Reading a minibinder's interface with a STAS domain

The target is a STAS domain-containing protein from Lebetimonas. The site is a patch of helices and adjoining loops that mixes hydrophobic side chains, serines and acidic residues.

Target sequence: MEVKVHNNTITIKGNITTIADAEQIINILHSINDKDIIIIKILESFALPSSIIGELLKLHDMGKKIVLEVRDPVLYELIDDLNLTKTFSVKRI

Starting design, a 91-residue minibinder: DRKRKYIIIALSAYDDIKQIFTEIAEEATEEEREILRAAYAKAREALEKTIELVERIEDEEEAERILRMLIAFLFFVFFFLLYYYNRKKNQ

The two are predicted to dock like this:
């Protein structure tokens, strides 16, 4: 998994499947906690750990706008099954 | 191949449940532990039974639907445990 951060945008390549992967992304989310809009570009992963979803929900409840950009159709279905496509302003790429 | 992706997601969700349960259980009261153990046991049972079932199912669409239901349940269990974890943290 490779992660790049620019301002309020987190770009993720590779699959997000391990606890260590999730901890890395959550730490990045904490480091940009001053941003009101957070954009997460998930370019390859078919998965998104529940711990990351939990953190994004916390940030959303705090008033932040979350935008998930999702390519893999399995990941889109996961987020849709959880009824979170509107909550995370999901964009299919 | 979609079936394999769903199984990996389910296994990852179970790992998340196991991790957060372990963290909560160290500080939980005996009453809290009983509730948390029940949720953890239901997650383990659901995972094991569902994987055994879908290995025998020939209809790929049915297997995928069942795995998606399992994944949603496991995420629900994780969010339930996360609720307890956050309550402890905010005390």

The binder's first helix lies along target Thr17, Ile19, Phe46, Ala47, Ser50 and Val74, while its third brings phenylalanines against target Ser50, Ser51, Ile53, Leu78 and Leu82. Salt bridges reach target Asp72, Glu77 and Asp81. Every structure and every effect on binding here is computed, not measured. Each step makes replacements in the binder and is compared with the running best, initially the starting design.

Q: Does K5I sacrifice binding strength?

A: Yes, predicted strength falls sharply, and the starting design stays. Binder Lys5 rests against target Phe46 and Val74 and forms a salt bridge with Asp72. With isoleucine, no reliable complex emerges. The new side chain is hydrophobic but shorter and uncharged, so lysine's reach and charge probably both matter.

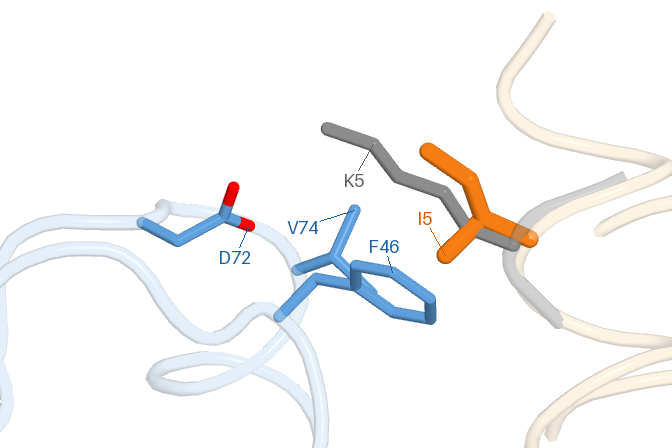
K5I overlaid on the earlier pose beside target Phe46, Asp72 and Val74, with the old side chain gray, the new one orange and target residues blue. In every panel, a dashed line is a polar contact in that particular model; the text counts only contacts that most of the models share.

Q: With S12P, is binding to the target tightened or loosened?

A: Greatly loosened, by the look of the prediction, so Ser12 stays. This binder serine hydrogen-bonds to the backbone of target Thr17, whereas the proline variant has no dependable placement. Proline lacks the hydroxyl and tends to distort helices, and either could be responsible.

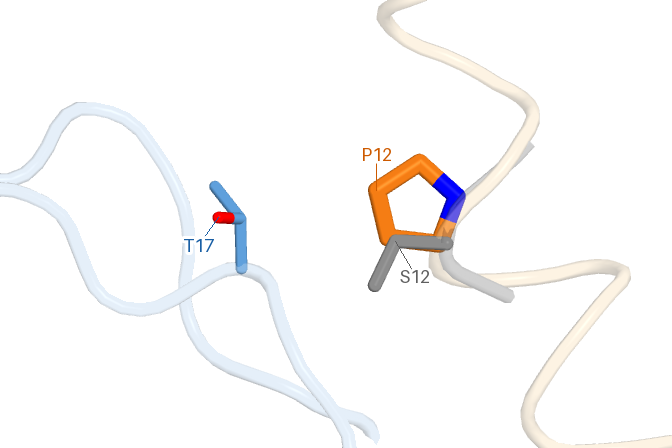
S12P overlaid on the earlier pose near target Thr17.

Q: True or false: relative to the running best, K5E would favor binding.

A: False; it is predicted to disfavor binding heavily and is dropped. The binding arrangement becomes uncertain. Glutamate would put a negative charge near target Asp72, but since neutral isoleucine also fares badly, losing lysine's contacts may be enough without any repulsion.

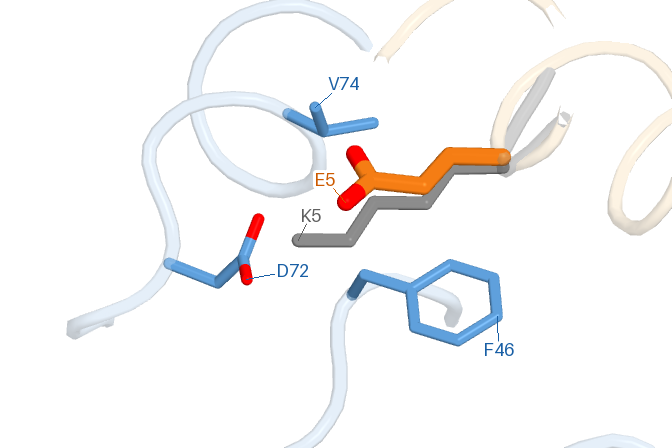
K5E overlaid on the earlier pose beside target Phe46, Asp72 and Val74.

Q: Does D16E cost binding strength?

A: No, predicted strength improves, and this becomes the running best. Binder Asp16 hydrogen-bonds to the side chain and backbone of target Ser50. Glu16 keeps both bonds, makes the same pair with Ser51, and rests against Pro49. The extra methylene apparently lets the carboxylate reach both serines, whose hydroxyls and backbone amides suit an acceptor. The gain comes despite binder Leu82 losing touch with target Gly54.

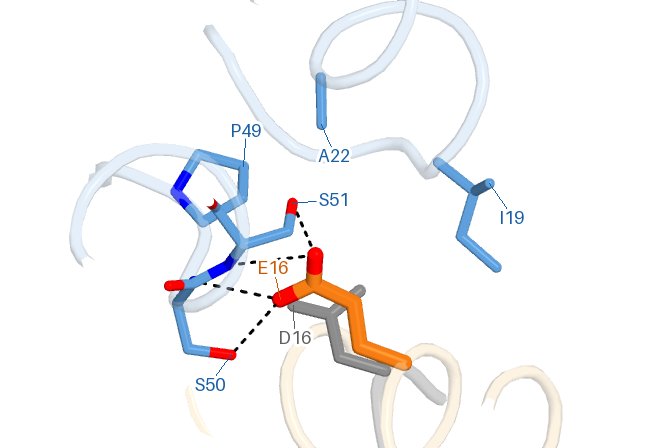
D16E among target Ile19, Ala22, Pro49, Ser50 and Ser51.

Q: With Y6W and S12N together, is binding tightened or loosened?

A: Much loosened in the model, and neither is kept. Binder Tyr6 leans on target Val74 and hydrogen-bonds to Glu77, while Ser12 bonds to the Thr17 backbone. The variant finds no convincing position on the target. Both new side chains are larger and move the hydrogen-bonding groups, which may spoil the fit, but their effects cannot be separated.

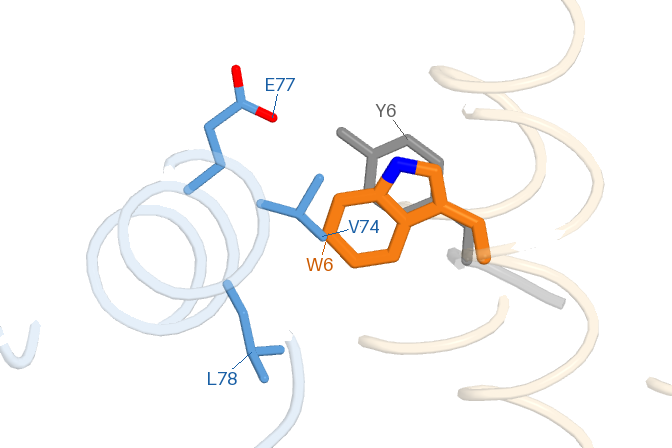
Y6W overlaid on the earlier pose near target Val74, Glu77 and Leu78.

Q: True or false: R68Y would favor binding over the running best.

A: False; expected binding is far weaker, so Arg68 remains. This binder arginine forms a salt bridge with target Asp81, and with tyrosine the complex cannot be modelled with confidence. A neutral ring is presumably a poor substitute for a flexible cation beside this acidic stretch.

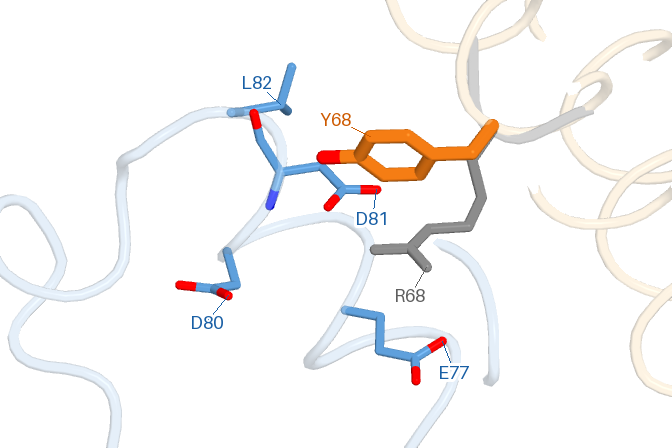
R68Y overlaid on the earlier pose near target Glu77, Asp80, Asp81 and Leu82.

Q: Do K5V and F75S together sacrifice binding strength?

A: Yes, the predicted loss is large, and both are discarded. Binder Phe75 nestles against target Ser50, Ile53, Leu78 and Leu82, a surface serine is too small to cover. Valine removes Lys5's bridge to target Asp72. No trustworthy complex results, but because losing Lys5 is already costly alone, the harm from F75S is unknown.

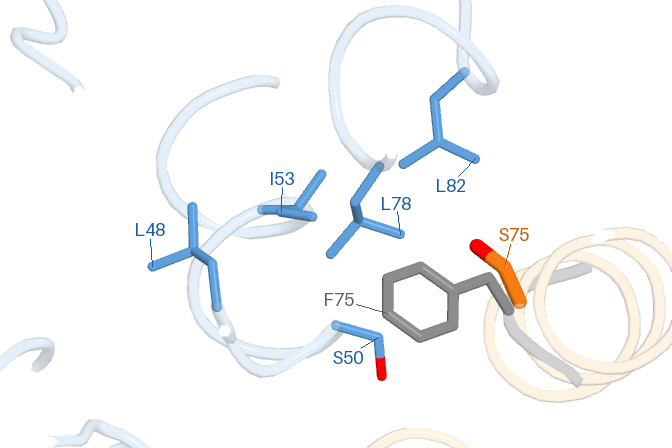
F75S overlaid on the earlier pose among target Leu48, Ser50, Ile53, Leu78 and Leu82.

Q: With I9V and R68W, is binding tightened or loosened?

A: Severely loosened, the prediction suggests, and the running best stands. Binder Ile9 sits against target Phe46 and Ala47, and Arg68 pairs with Asp81. The variant has no well-defined binding position. Valine trims just one carbon, while tryptophan removes the charge as tyrosine does. That loss could suffice, leaving I9V unjudged.

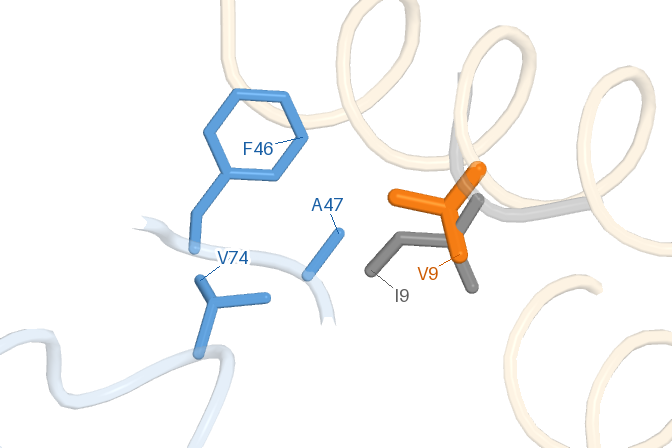
I9V overlaid on the earlier pose beside target Phe46, Ala47 and Val74.

Q: True or false: R2Y would favor binding relative to the running best.

A: False; computed binding is about unchanged, and the replacement is not adopted. Binder Arg2 touches target Val74 and forms a salt bridge with Glu77. Tyrosine keeps the Val74 contact but loses the bridge. Binder Arg68 now pairs with Glu77, which may compensate.

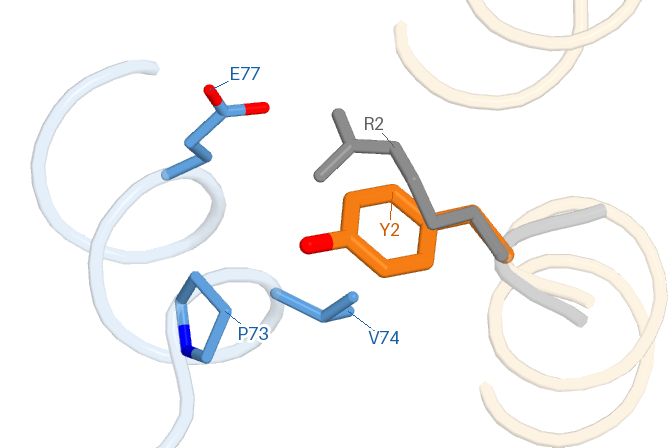
R2Y beside target Pro73, Val74 and Glu77.

Q: Do A72T and F75Y together give up binding strength?

A: No, modelled strength improves, and both enter the running best. Binder Tyr75 retains the phenylalanine's contacts with target Ser50, Ile53, Leu78 and Leu82, adds Pro49, and hydrogen-bonds to the Leu48 backbone. Binder Ala72 has no lasting contact, and Thr72 only grazes target Asp81 and Leu82. Binder Phe76 also comes to rest on target Leu82. A hydroxyl that finds a backbone partner while the ring stays packed is a plausible source of the gain, but neither replacement is tested alone.

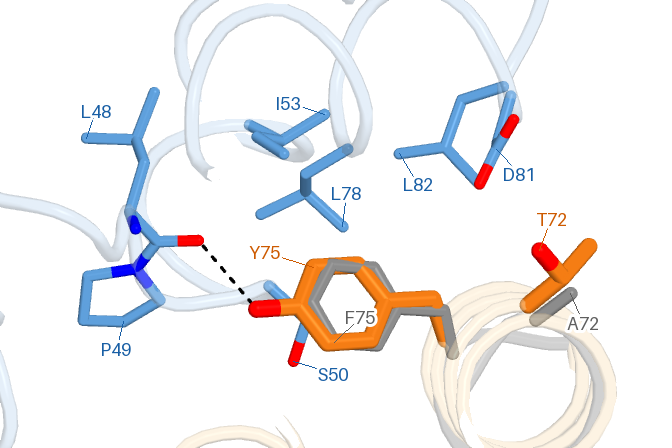
F75Y and A72T with target Leu48, Pro49, Ser50, Ile53, Leu78, Asp81 and Leu82.

Q: With E62A, is binding tightened or loosened?

A: Seemingly neither, as predicted binding holds level, and Glu62 is retained. Binder position 62 is in the third helix, but neither glutamate nor alanine engages the target consistently, so the lost charge probably matters little.

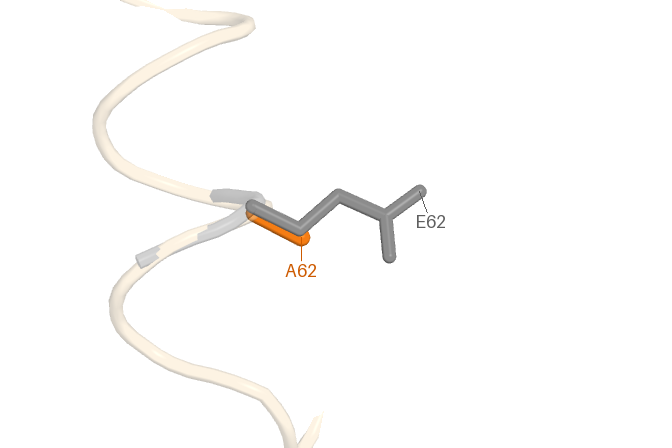
E62A, with no target residue close enough to draw.

Q: True or false: I8W with R68N would favor binding over the running best.

A: False; the pair is predicted to weaken binding greatly and is set aside. Binder Ile8 lies against target Phe46, where tryptophan might crowd it, and asparagine cannot reproduce Arg68's salt bridge to Asp81. No credible arrangement is found. Small or large, each neutral substitute for Arg68 accompanies a steep loss, so I8W need not be at fault.

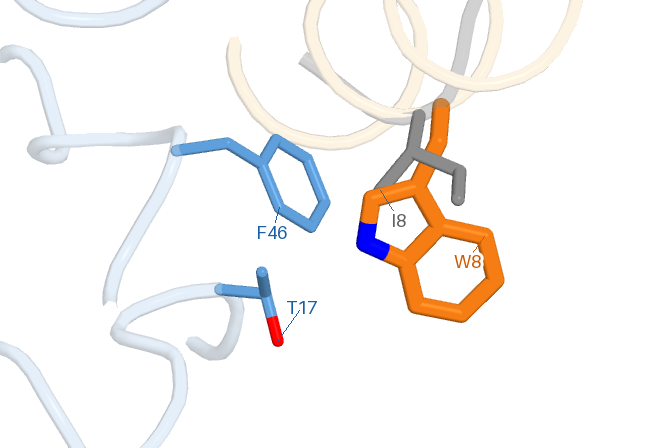
I8W overlaid on the earlier pose near target Thr17 and Phe46.

Q: Does Q19H sacrifice binding strength?

A: No, predicted strength is preserved, though without a gain Gln19 stays. Glutamine and histidine at this first-helix binder position both rest against target Ile19. The contact seems to accept either medium-sized polar side chain.

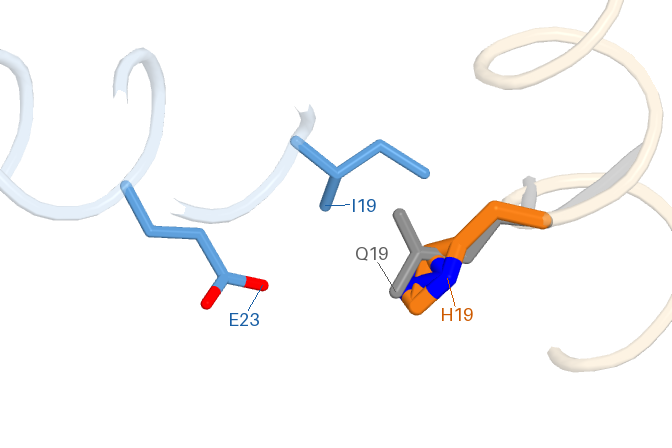
Q19H beside target Ile19 and Glu23.

Q: With E16R, is binding tightened or loosened?

A: Drastically loosened, going by the model, so Glu16 is kept. This binder glutamate lies against target Pro49 and Ser51 and hydrogen-bonds to the side chains and backbones of Ser50 and Ser51. With arginine, the binder's placement is unresolved. A bulky, positive hydrogen-bond donor is likely a mismatch where both aspartate and glutamate serve as acceptors.

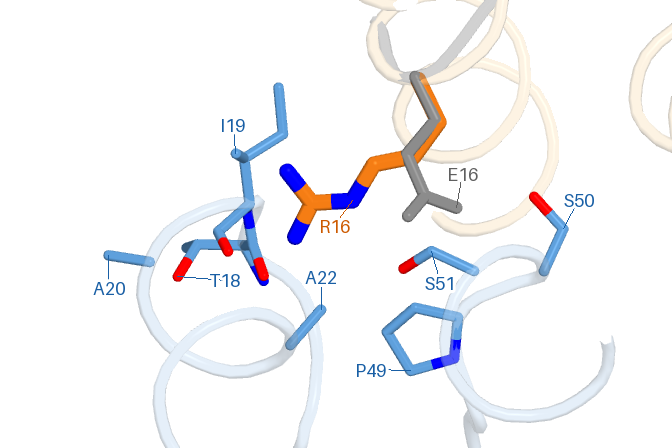
E16R overlaid on the earlier pose near target Ile19, Pro49, Ser50 and Ser51.

Q: True or false: E34A with K42E would favor binding relative to the running best.

A: False; expected binding is essentially unaffected, and neither is carried forward. Both positions lie in the binder's second helix and make no persistent target contact before or after, which probably explains why changing their charges does so little.

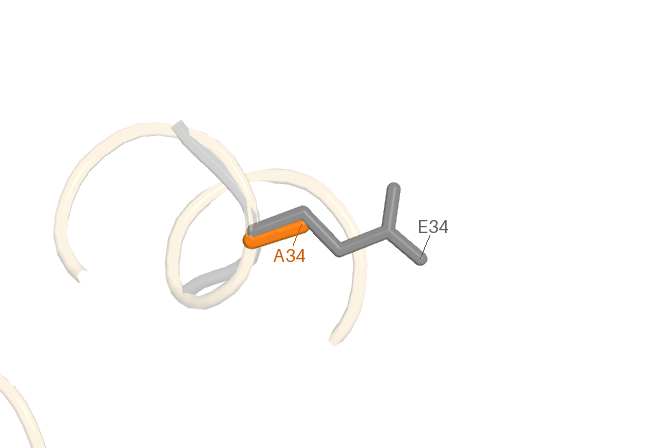
E34A, with no target residue near enough to show.

Q: Does I57L sacrifice binding strength?

A: No, computed strength is about the same, and the running best is unchanged. Position 57 sits in a binder loop, where neither isoleucine nor its isomer leucine holds a contact with the target.

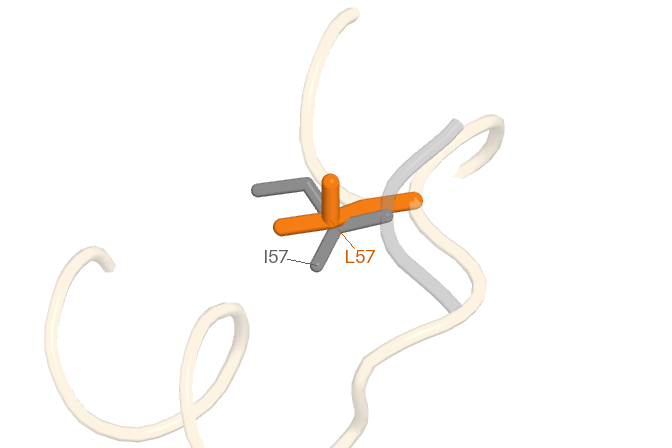
I57L, with no target residue within drawing range.

The best design overall carries D16E, A72T and F75Y. It is predicted to bind far better than the starting design, with a confidently modelled interface that again includes binder Leu82 against target Gly54.

Final sequence: DRKRKYIIIALSAYDEIKQIFTEIAEEATEEEREILRAAYAKAREALEKTIELVERIEDEEEAERILRMLITFLYFVFFFLLYYYNRKKNQ

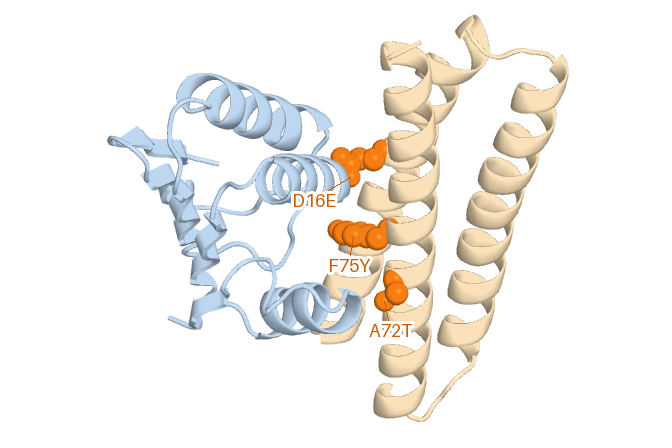
The final complex, with the target pale blue, the binder pale orange and side chains that differ from the start as orange spheres.

For this target, the predictions favor long, positive side chains at binder positions 5 and 68, with lysine facing target Asp72 and arginine facing Asp81. At position 16 they favor an acid, glutamate over aspartate, to engage target Ser50 and Ser51. At position 75 they favor tyrosine, tested together with Thr72, covering target Ile53, Leu78 and Leu82 while bonding to the Leu48 backbone.

The favored design also keeps binder Ser12 against the target's Thr17 backbone, Tyr6 against Val74 and Glu77, Ile8 and Ile9 against Phe46, and Phe76, Phe78 and Phe79 as further packing, though of these only Ser12 is probed alone. Binder positions 2 and 19 tolerate the alternatives tried, and replacements away from the interface bring no predicted gain. The changes to avoid are removing the positive charge at 5 or 68, putting arginine at 16, and putting proline at 12.